# Shaping a minibinder for a Lactobacillaceae acyltransferase

The target is an acyltransferase from Lactobacillaceae: MNVAFGLLSSYQNQGALADNVLIGLGTNGPFSMGDLDRLMNQVGKKRHVFWINTHVPTRQWQDQVNSLLDQAQKHYDNLTVINWYRYSKNHPNWFYQDKTHPTPKGSKYYSAYIVKTIVKHAKF

Starting binder: DLADLVEEEMTFEAAGETYTLKVLPNLGKSVGAARFSLGKKPLILVYEADERPLMKDVLKAKTEAVEAKRAQ

Computed backbone of the complex, before any changes:
């Protein structure tokens, strides 16, 4: 999370932070509600955040991260969770043997679902 | 200064046009970032560094979705 805050600050300091932010964090480790609150405060209420949840069934933090994102979506009206977990959980053939890394087929569905969700939610 | 963001370019083709996106290299960091557009609306993507190939597919898919929508 600290690296993410630094990258966002670099965009902000140069006036380059967009009105829409897409976050794909949580696959490699958990974060706290405090970390999420800090990110949302840094981005501000006038920007919209799309956050992709996790499909990492071999990792103990999957449910914690996904539950935290579900809670945060109810608290922040400018946060949309892209529910990759629910979309993908019944498709084991979209993943390699580690059950986490998408195959080329899985990557196609991952990418399409993210773009579809963003397009549907934002006025594009 | 944009030079402080040291971005690398990624190109892809859709509907006979070449698109260029600017991606921040993750140079040994755990998290990367990229700038891209969906239609006319810019976005900042923040991602796990080891998922960078997957995020390139997201950037590629956004162009195809925008063009399919406009063709209808």
């Amino acid at each position: 999370m600290n690296v993410a805050f630094g990258l966002l600050s670099s965009y902000q300091n140069q006036g380059a932070l967009a009105d829409n932010v897409l976050i794909g964090l949580g696959t490699n480790g958990p974060f706290s509600m405090g970390d999420l609150d800090r990110l949302m405060n840094q981005v501000g209420k006038k920007r919209h955040v799309f956050w992709i949840n996790t499909h990492v069934p071999t990792r103990q933090w999957q449910d914690q991260v996904n539950s935290l994102l579900d809670q945060a979506q109810k608290h922040y009206d400018n946060l949309t969770v892209i529910n990759w977990y629910r979309y993908s959980k019944n498709h084991p053939n979209w993943f390699y043997q580690d059950k986490t890394h998408p195959t080329p087929k899985g990557s196609k569905y991952y990418s399409a679902y993210i773009v579809k969700t963003i397009v549907k939610h934002a006025k594009f | 200064d944009l030079a402080d963001l040291v971005e690398e370019e990624m190109t892809f083709e859709a509907a006979g046009e070449t698109y260029t996106l600017k991606v921040l290299p993750n140079l040994g960091k755990s998290v990367g970032a990229a700038r891209f557009s969906l239609g006319k609306k810019p976005l900042i993507l923040v991602y796990e560094a080891d998922e960078r190939p997957l995020m390139k597919d997201v950037l590629k898919a956004k162009t195809e979705a925008v063009e399919a929508k406009r063709a209808q």

All structures and binding changes here are computed predictions, not laboratory measurements.

## Step 1: A33P/F36H

Q: What happens to binding when the binder carries A33P/F36H in strand 3?

A: Predicted binding deteriorates sharply, so the starting design remains the baseline, the best design so far. Binder A33 originally rests against target L7 and Y11, while F36 grazes target L22. The variant cannot be placed reliably. Proline may disrupt the strand, but the two substitutions' effects cannot be separated.

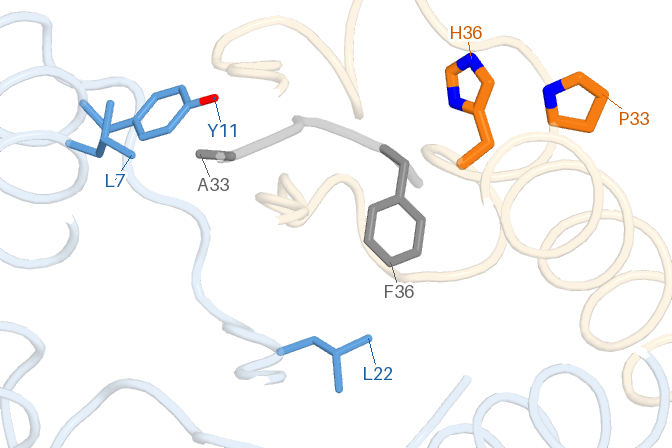
A33P/F36H laid onto the earlier pose near target L7, Y11 and L22, with old side chains gray, new ones orange and target residues blue. Here and below, any dashes link polar atoms that lie close in one sampled model; only those that persist from model to model count as bonds in the text.

## Step 2: G32P

Q: Verdict on G32P, also in strand 3?

A: Detrimental in the prediction, so it is dropped. Binder G32 lightly touches target L7, and with proline no dependable arrangement emerges. Proline restricts the backbone and lacks an amide hydrogen, which probably suits this strand poorly.

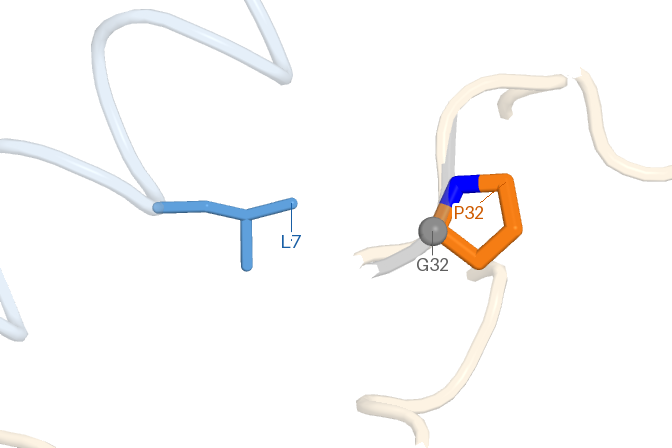
G32P beside target L7.

## Step 3: L24N

Q: What does L24N in strand 2 do to the interaction?

A: Nothing notable; the modelled interaction holds, and the baseline keeps leucine. Binder L24 lies against target Y11, whereas asparagine only brushes target L7. Binder L5 also leaves target S10. These contacts appear dispensable here.

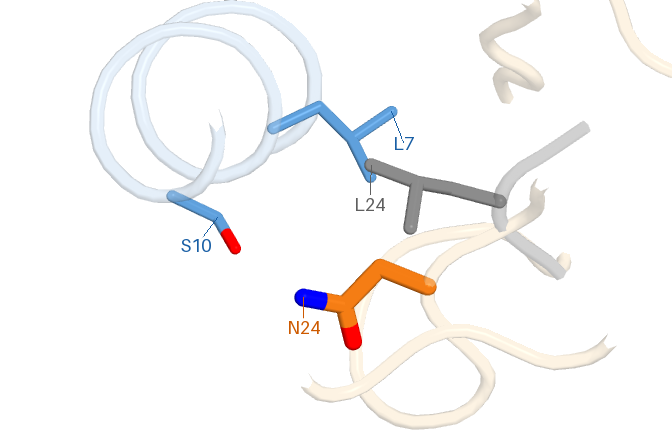
L24N near target L7 and S10, with the old binder laid onto the new pose.

## Step 4: V31Y/K69F

Q: How does binding respond to V31Y/K69F?

A: It is expected to deteriorate, and neither substitution is kept. In the baseline, V31 in strand 3 nestles against target V3, A4 and L25, and K69 in the binder's helix hydrogen-bonds to the backbone of target F124. The variant's placement is uncertain. Tyrosine may be too bulky, and phenylalanine cannot make lysine's bond; either could matter.

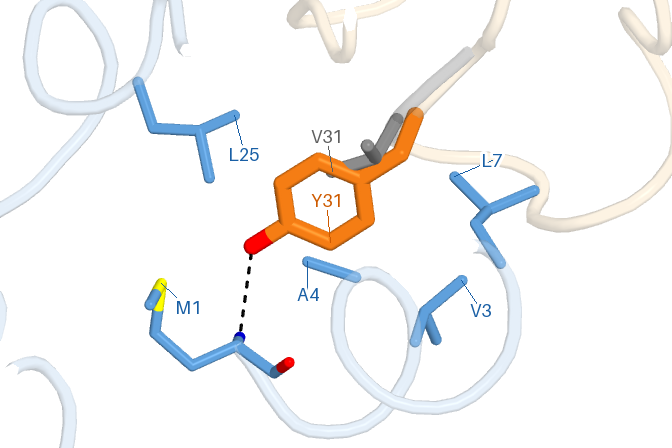
V31Y among target M1, V3, A4, L7 and L25.

## Step 5: M55V

Q: Verdict on M55V in the helix?

A: Neutral, as computed, so methionine stays. Binder M55 leans on target Y110, while the shorter valine finds no lasting partner. Binder L38 and L43 also lose touch with target I118, apparently at little cost.

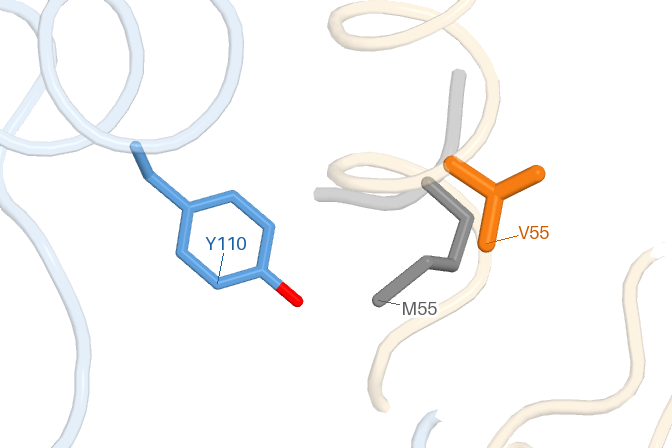
M55V beside target Y110.

## Step 6: E48D

Q: What does E48D in strand 4 do to the interaction?

A: It tightens the predicted interaction and enters the baseline. Both acids contact target L25 and N28 and hydrogen-bond to the backbone of target T27. Aspartate gives up a bond to target G26 but gains a backbone-to-backbone bond with target G24. Binder L43 and I44 now reach target V21, while contacts with target I118 and V119 lapse. The shorter side chain may let the strand settle closer.

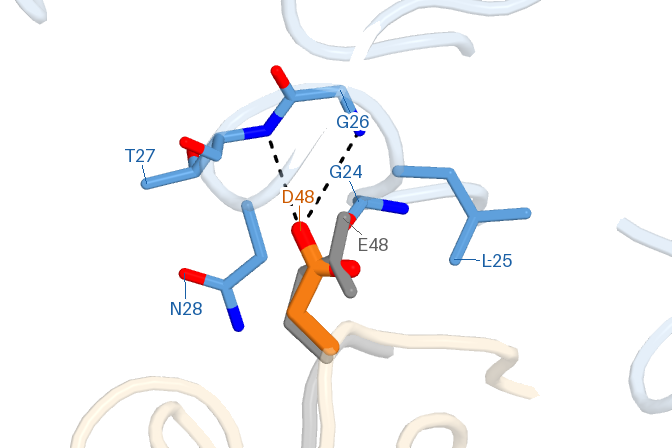
E48D alongside target G24 through N28.

## Step 7: P25Y

Q: What happens to binding with P25Y in strand 2?

A: Predicted binding improves greatly, and P25Y is carried forward. Proline has no persistent target contact, and tyrosine merely grazes target L7, so direct contact explains little. Nearby, binder N26 replaces K29 against target V3, binder V31 reaches target L7, and the backbone of binder R35 hydrogen-bonds to target Y11. Removing proline may let the neighboring strands sit better.

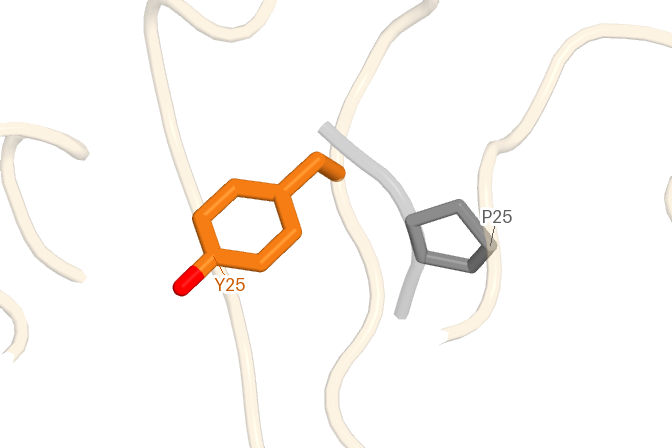
P25Y, with no target residue close enough to draw.

## Step 8: P42S/Y47F

Q: Verdict on P42S/Y47F in strand 4?

A: Beneficial in the prediction; both join the baseline. Binder P42 only rests on target A18. Serine keeps that contact and adds hydrogen bonds to the backbone of target D19 and, through its own backbone, to target N20. Binder position 47 skims target L25 before and after, while binder D48 loses its contacts with target G24 and L25. Extended strand pairing is a plausible cause, though neither substitution is tested alone.

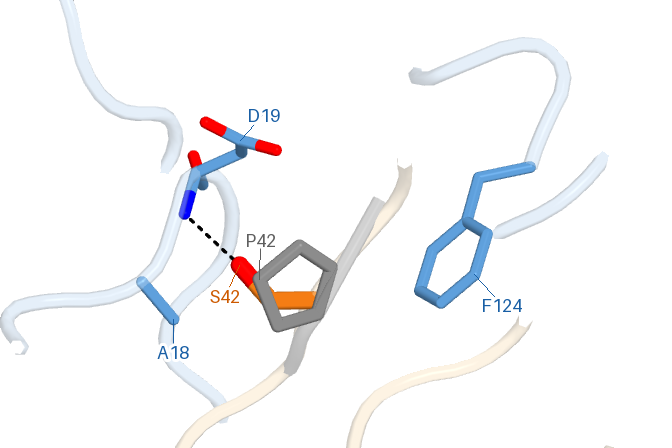
P42S near target A18, D19 and F124.

## Step 9: G32F

Q: What does G32F in strand 3 do to the interaction?

A: It loosens the modelled interaction, so glycine stays. Either residue only brushes target L7. Binder F47 gains contacts with target L22, G24 and I52, but in the helix M55 leaves target Y110 and V58 loses its backbone hydrogen bond to target S111. Together with G32P, this suggests the position needs glycine's small size or flexibility.

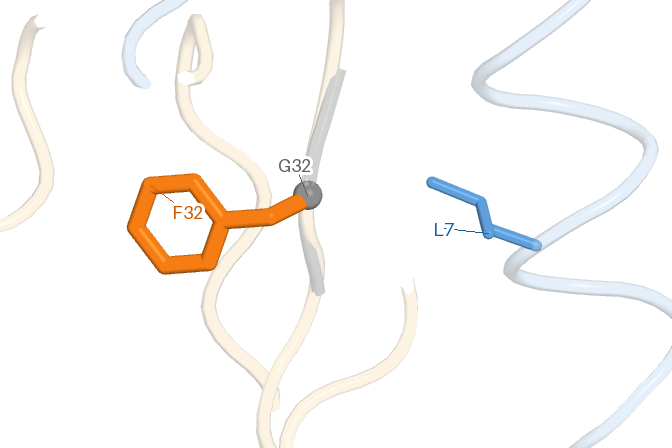
G32F beside target L7.

## Step 10: S42M

Q: What happens to binding when strand 4 carries S42M?

A: Binding is predicted to deteriorate, and serine is retained. Its hydrogen bonds to target D19 and N20 vanish, leaving methionine in only glancing contact with those residues and target A18 and F124. A small polar side chain seems to fit this target loop better than a long nonpolar one.

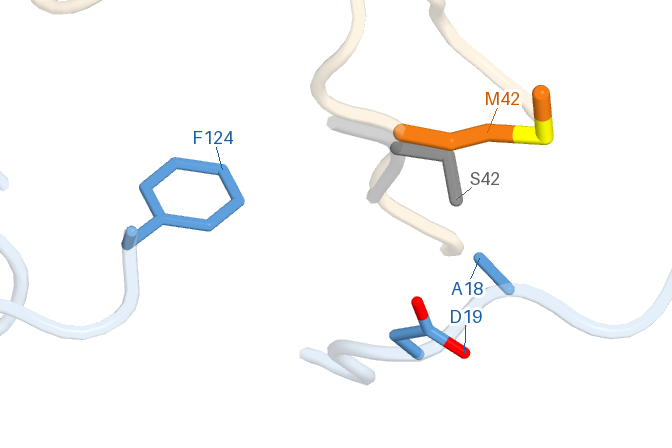
S42M near target A18, D19 and F124.

## Step 11: F36K/A61E

Q: Verdict on F36K/A61E?

A: Strongly detrimental, as computed; the baseline stands. Beforehand, F36 in strand 3 has no stable target contact, and A61 in the helix sits against target S111. The variant yields no trustworthy complex. The new charges might disturb the binder's fold or its interface, but the contacts cannot say which.

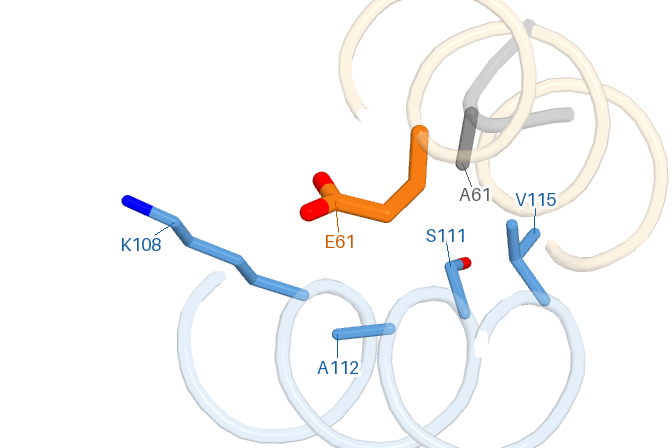
A61E near target K108, S111, A112 and V115.

## Step 12: A65P

Q: What does A65P in the helix do to the interaction?

A: It greatly loosens the predicted interaction and is discarded. Alanine's faint contact with target V115 disappears. Further away, binder R35 loses its backbone hydrogen bond to target Y11, and binder S42 releases target A18 and D19. Proline probably distorts the helix, with effects that spread across the interface.

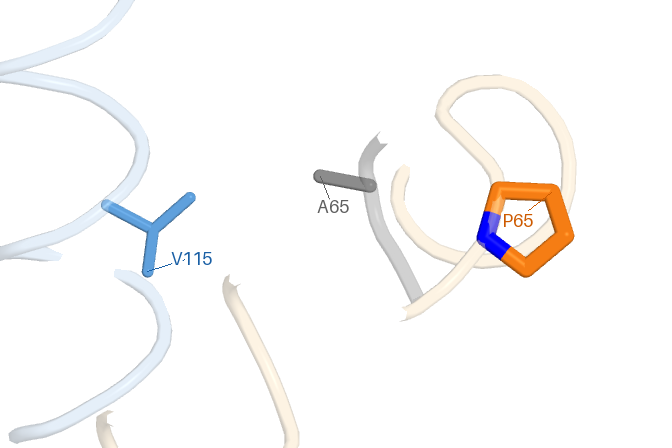
A65P beside target V115.

## Step 13: R35N/L54M

Q: How does binding respond to R35N/L54M?

A: Computed binding deteriorates sharply, so both are dropped. In strand 3, asparagine preserves arginine's hydrogen bonds to target Y11 and A16 but no longer lies against A16. In the helix, methionine retains leucine's contacts with target P102 and Y110 but loses S107. Binder S42 also loses its bonds to target D19 and N20, which may outweigh gains at binder D48 and D50. Neither substitution can be singled out.

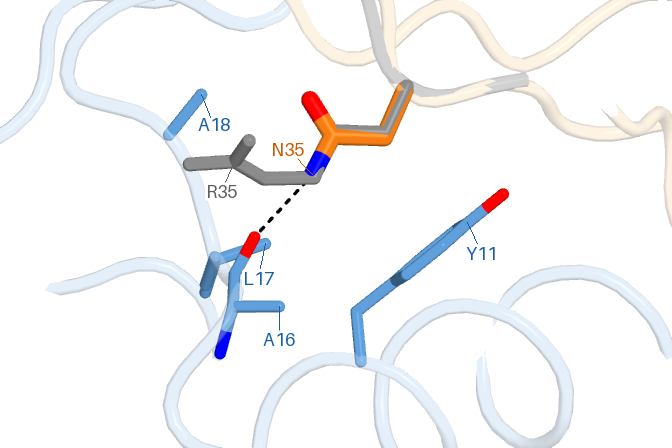
R35N near target Y11, A16, L17 and A18.

## Step 14: K41V

Q: Verdict on K41V in strand 4?

A: Detrimental in the prediction, so lysine stays. Both residues contact target F124, which gains binder V66 as a partner but loses binder L43. In the helix, V58 loses its bond to target S111 and K62 leaves target V115. The long lysine may help position the binder around the target's tail.

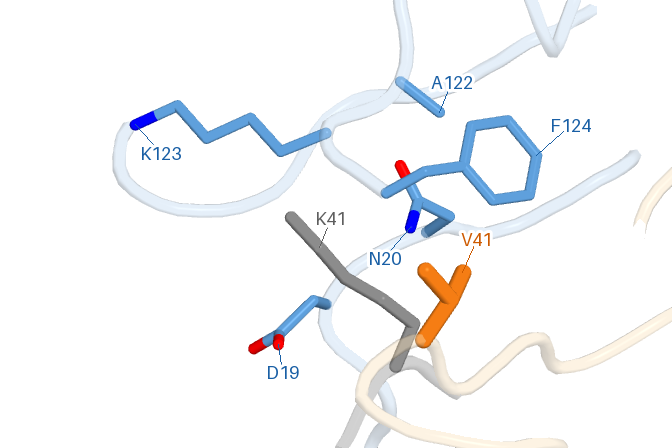
K41V near target D19, N20, A122, K123 and F124.

## Step 15: L45F

Q: What does L45F in strand 4 do to the interaction?

A: It is expected to loosen it, and leucine is kept. Phenylalanine retains leucine's contact with target L22 and adds target I52. However, binder A34 and V58 lose backbone hydrogen bonds to target Y11 and S111, respectively, and binder M55 leaves target Y110. The ring may wedge the surfaces apart.

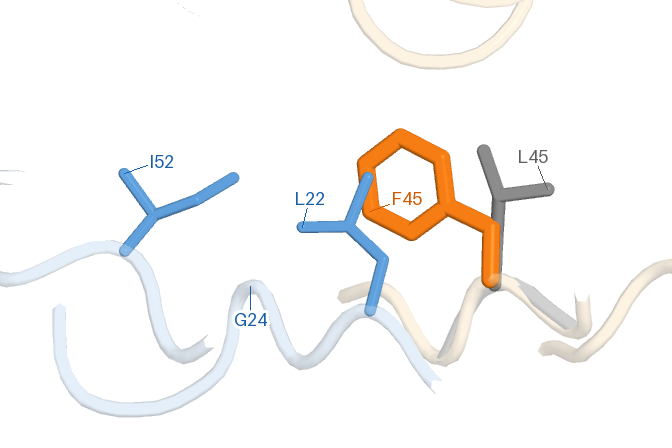
L45F near target L22, G24 and I52.

## Step 16: A61E/K69L

Q: What happens to binding when the helix carries A61E/K69L?

A: Modelled binding deteriorates, leaving the baseline unchanged. Glutamate extends alanine's contact with target S111 to A112 and V115, while neither residue at binder position 69 engages the target steadily. Binder S42 loses bonds to target D19 and N20, and binder V31 leaves target L25. Glutamate may crowd the target helix, but it is never tested alone.

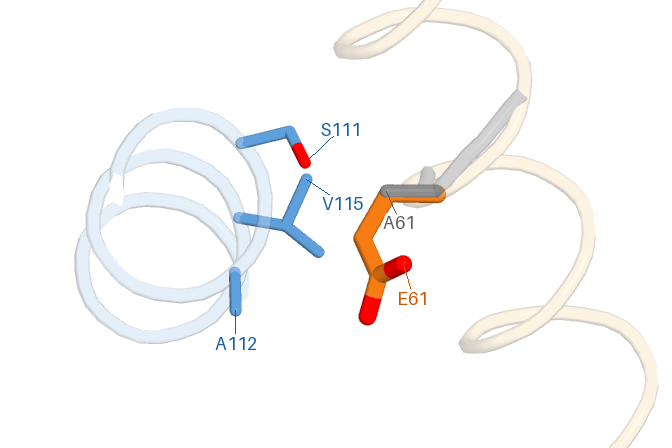
A61E beside target S111, A112 and V115.

## Step 17: L5M

Q: Verdict on L5M, in a loop near the binder's N-terminus?

A: Neutral in the prediction, so it is not adopted. Leucine skims target L7 and S10, and methionine makes fuller contact with both. Extra packing from this loop apparently adds little.

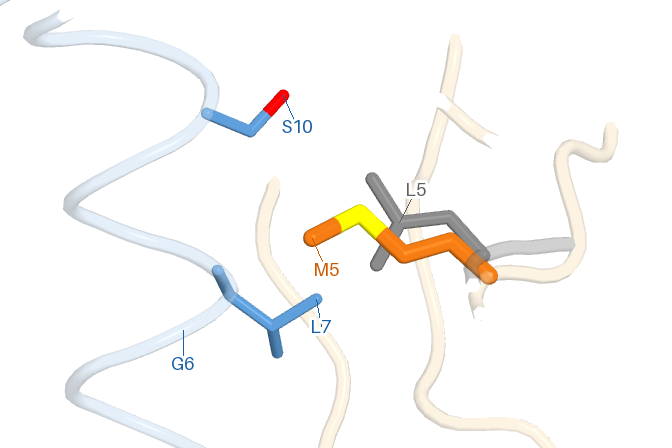
L5M near target G6, L7 and S10.

## Step 18: D48T/D57Q

Q: What does D48T/D57Q do to the interaction?

A: It loosens the computed interaction, and both aspartates stay. In strand 4, threonine preserves the contact with target N28, although binder D50 loses its hydrogen bond there. In the helix, D57 hydrogen-bonds to target S107 and, through its backbone, S111; glutamine only grazes S111. The lost polar contacts are a plausible cause, and either substitution could contribute.

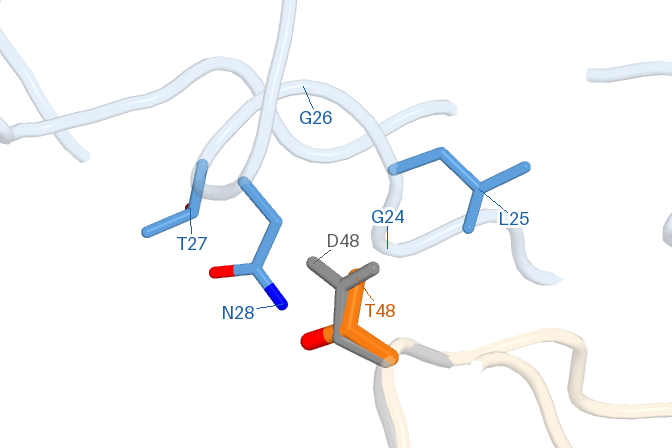
D48T alongside target G24 through N28.

## Step 19: L24F/L38E

Q: What happens to binding with L24F/L38E?

A: Predicted binding deteriorates, and the pair is discarded. In strand 2, leucine's packing against target Y11 gives way to light contact with target L7 and Y11. In strand 3, glutamate loses leucine's contact with target F124, plausibly because a charge suits that ring poorly. Binder A33 and A34 also lose backbone hydrogen bonds to target Y11. Each substitution's share is unknown.

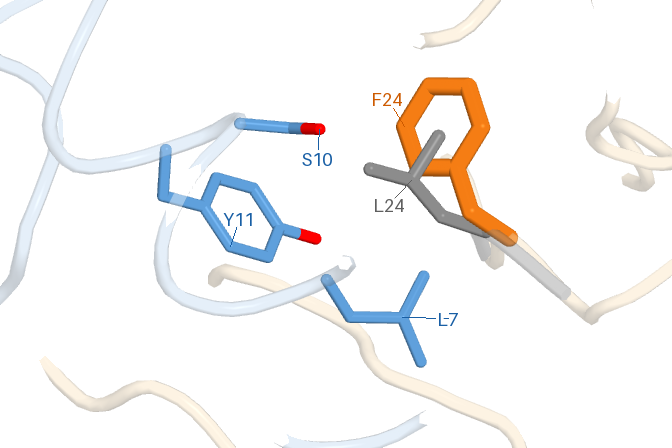
L24F near target L7, S10 and Y11.

## What this target wants from a binder

The best design carries P25Y/P42S/Y47F/E48D and is predicted to bind far better than the start: DLADLVEEEMTFEAAGETYTLKVLYNLGKSVGAARFSLGKKSLILVFDADERPLMKDVLKAKTEAVEAKRAQ

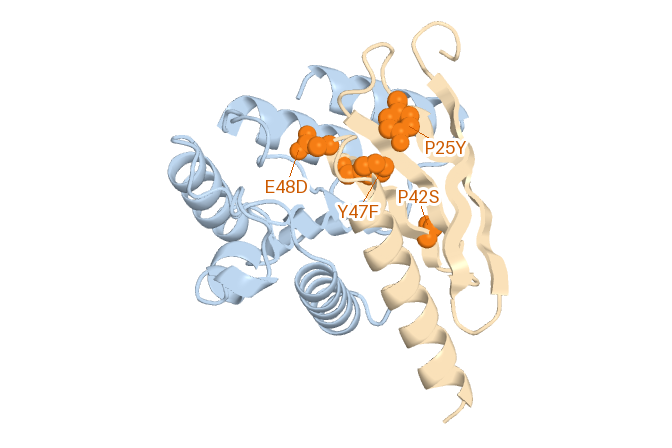
The final complex, with the target pale blue, the binder pale orange and the substituted side chains as orange spheres.

The predictions favor a binder whose strand 4 pairs with the target's backbone, joining binder S42, I44 and V46 to target N20, L22 and G24. They prefer small, polar serine at binder position 42, leucine over phenylalanine at 45, and a short acid at 48, which joins binder D50 beside target N28.

On one flank, the favored design sets the compact, nonpolar binder V31 and A33 against the target helix bearing V3, L7 and Y11, with glycine between them and binder R35 reaching target A16. On the other, binder L54, V58 and A61 offer nonpolar surfaces around target Y110 and S111, and binder D57 hydrogen-bonds to target S107. Binder L38 and the long K41 cover target F124. Several of these preferences rest only on contacts or paired substitutions.

The predictions disfavor proline at the strand and helix positions tested, and added bulk at binder positions 32, 42 and 45. They favor keeping the strand pairing and both flanks seated together over gaining extra contacts at any one spot.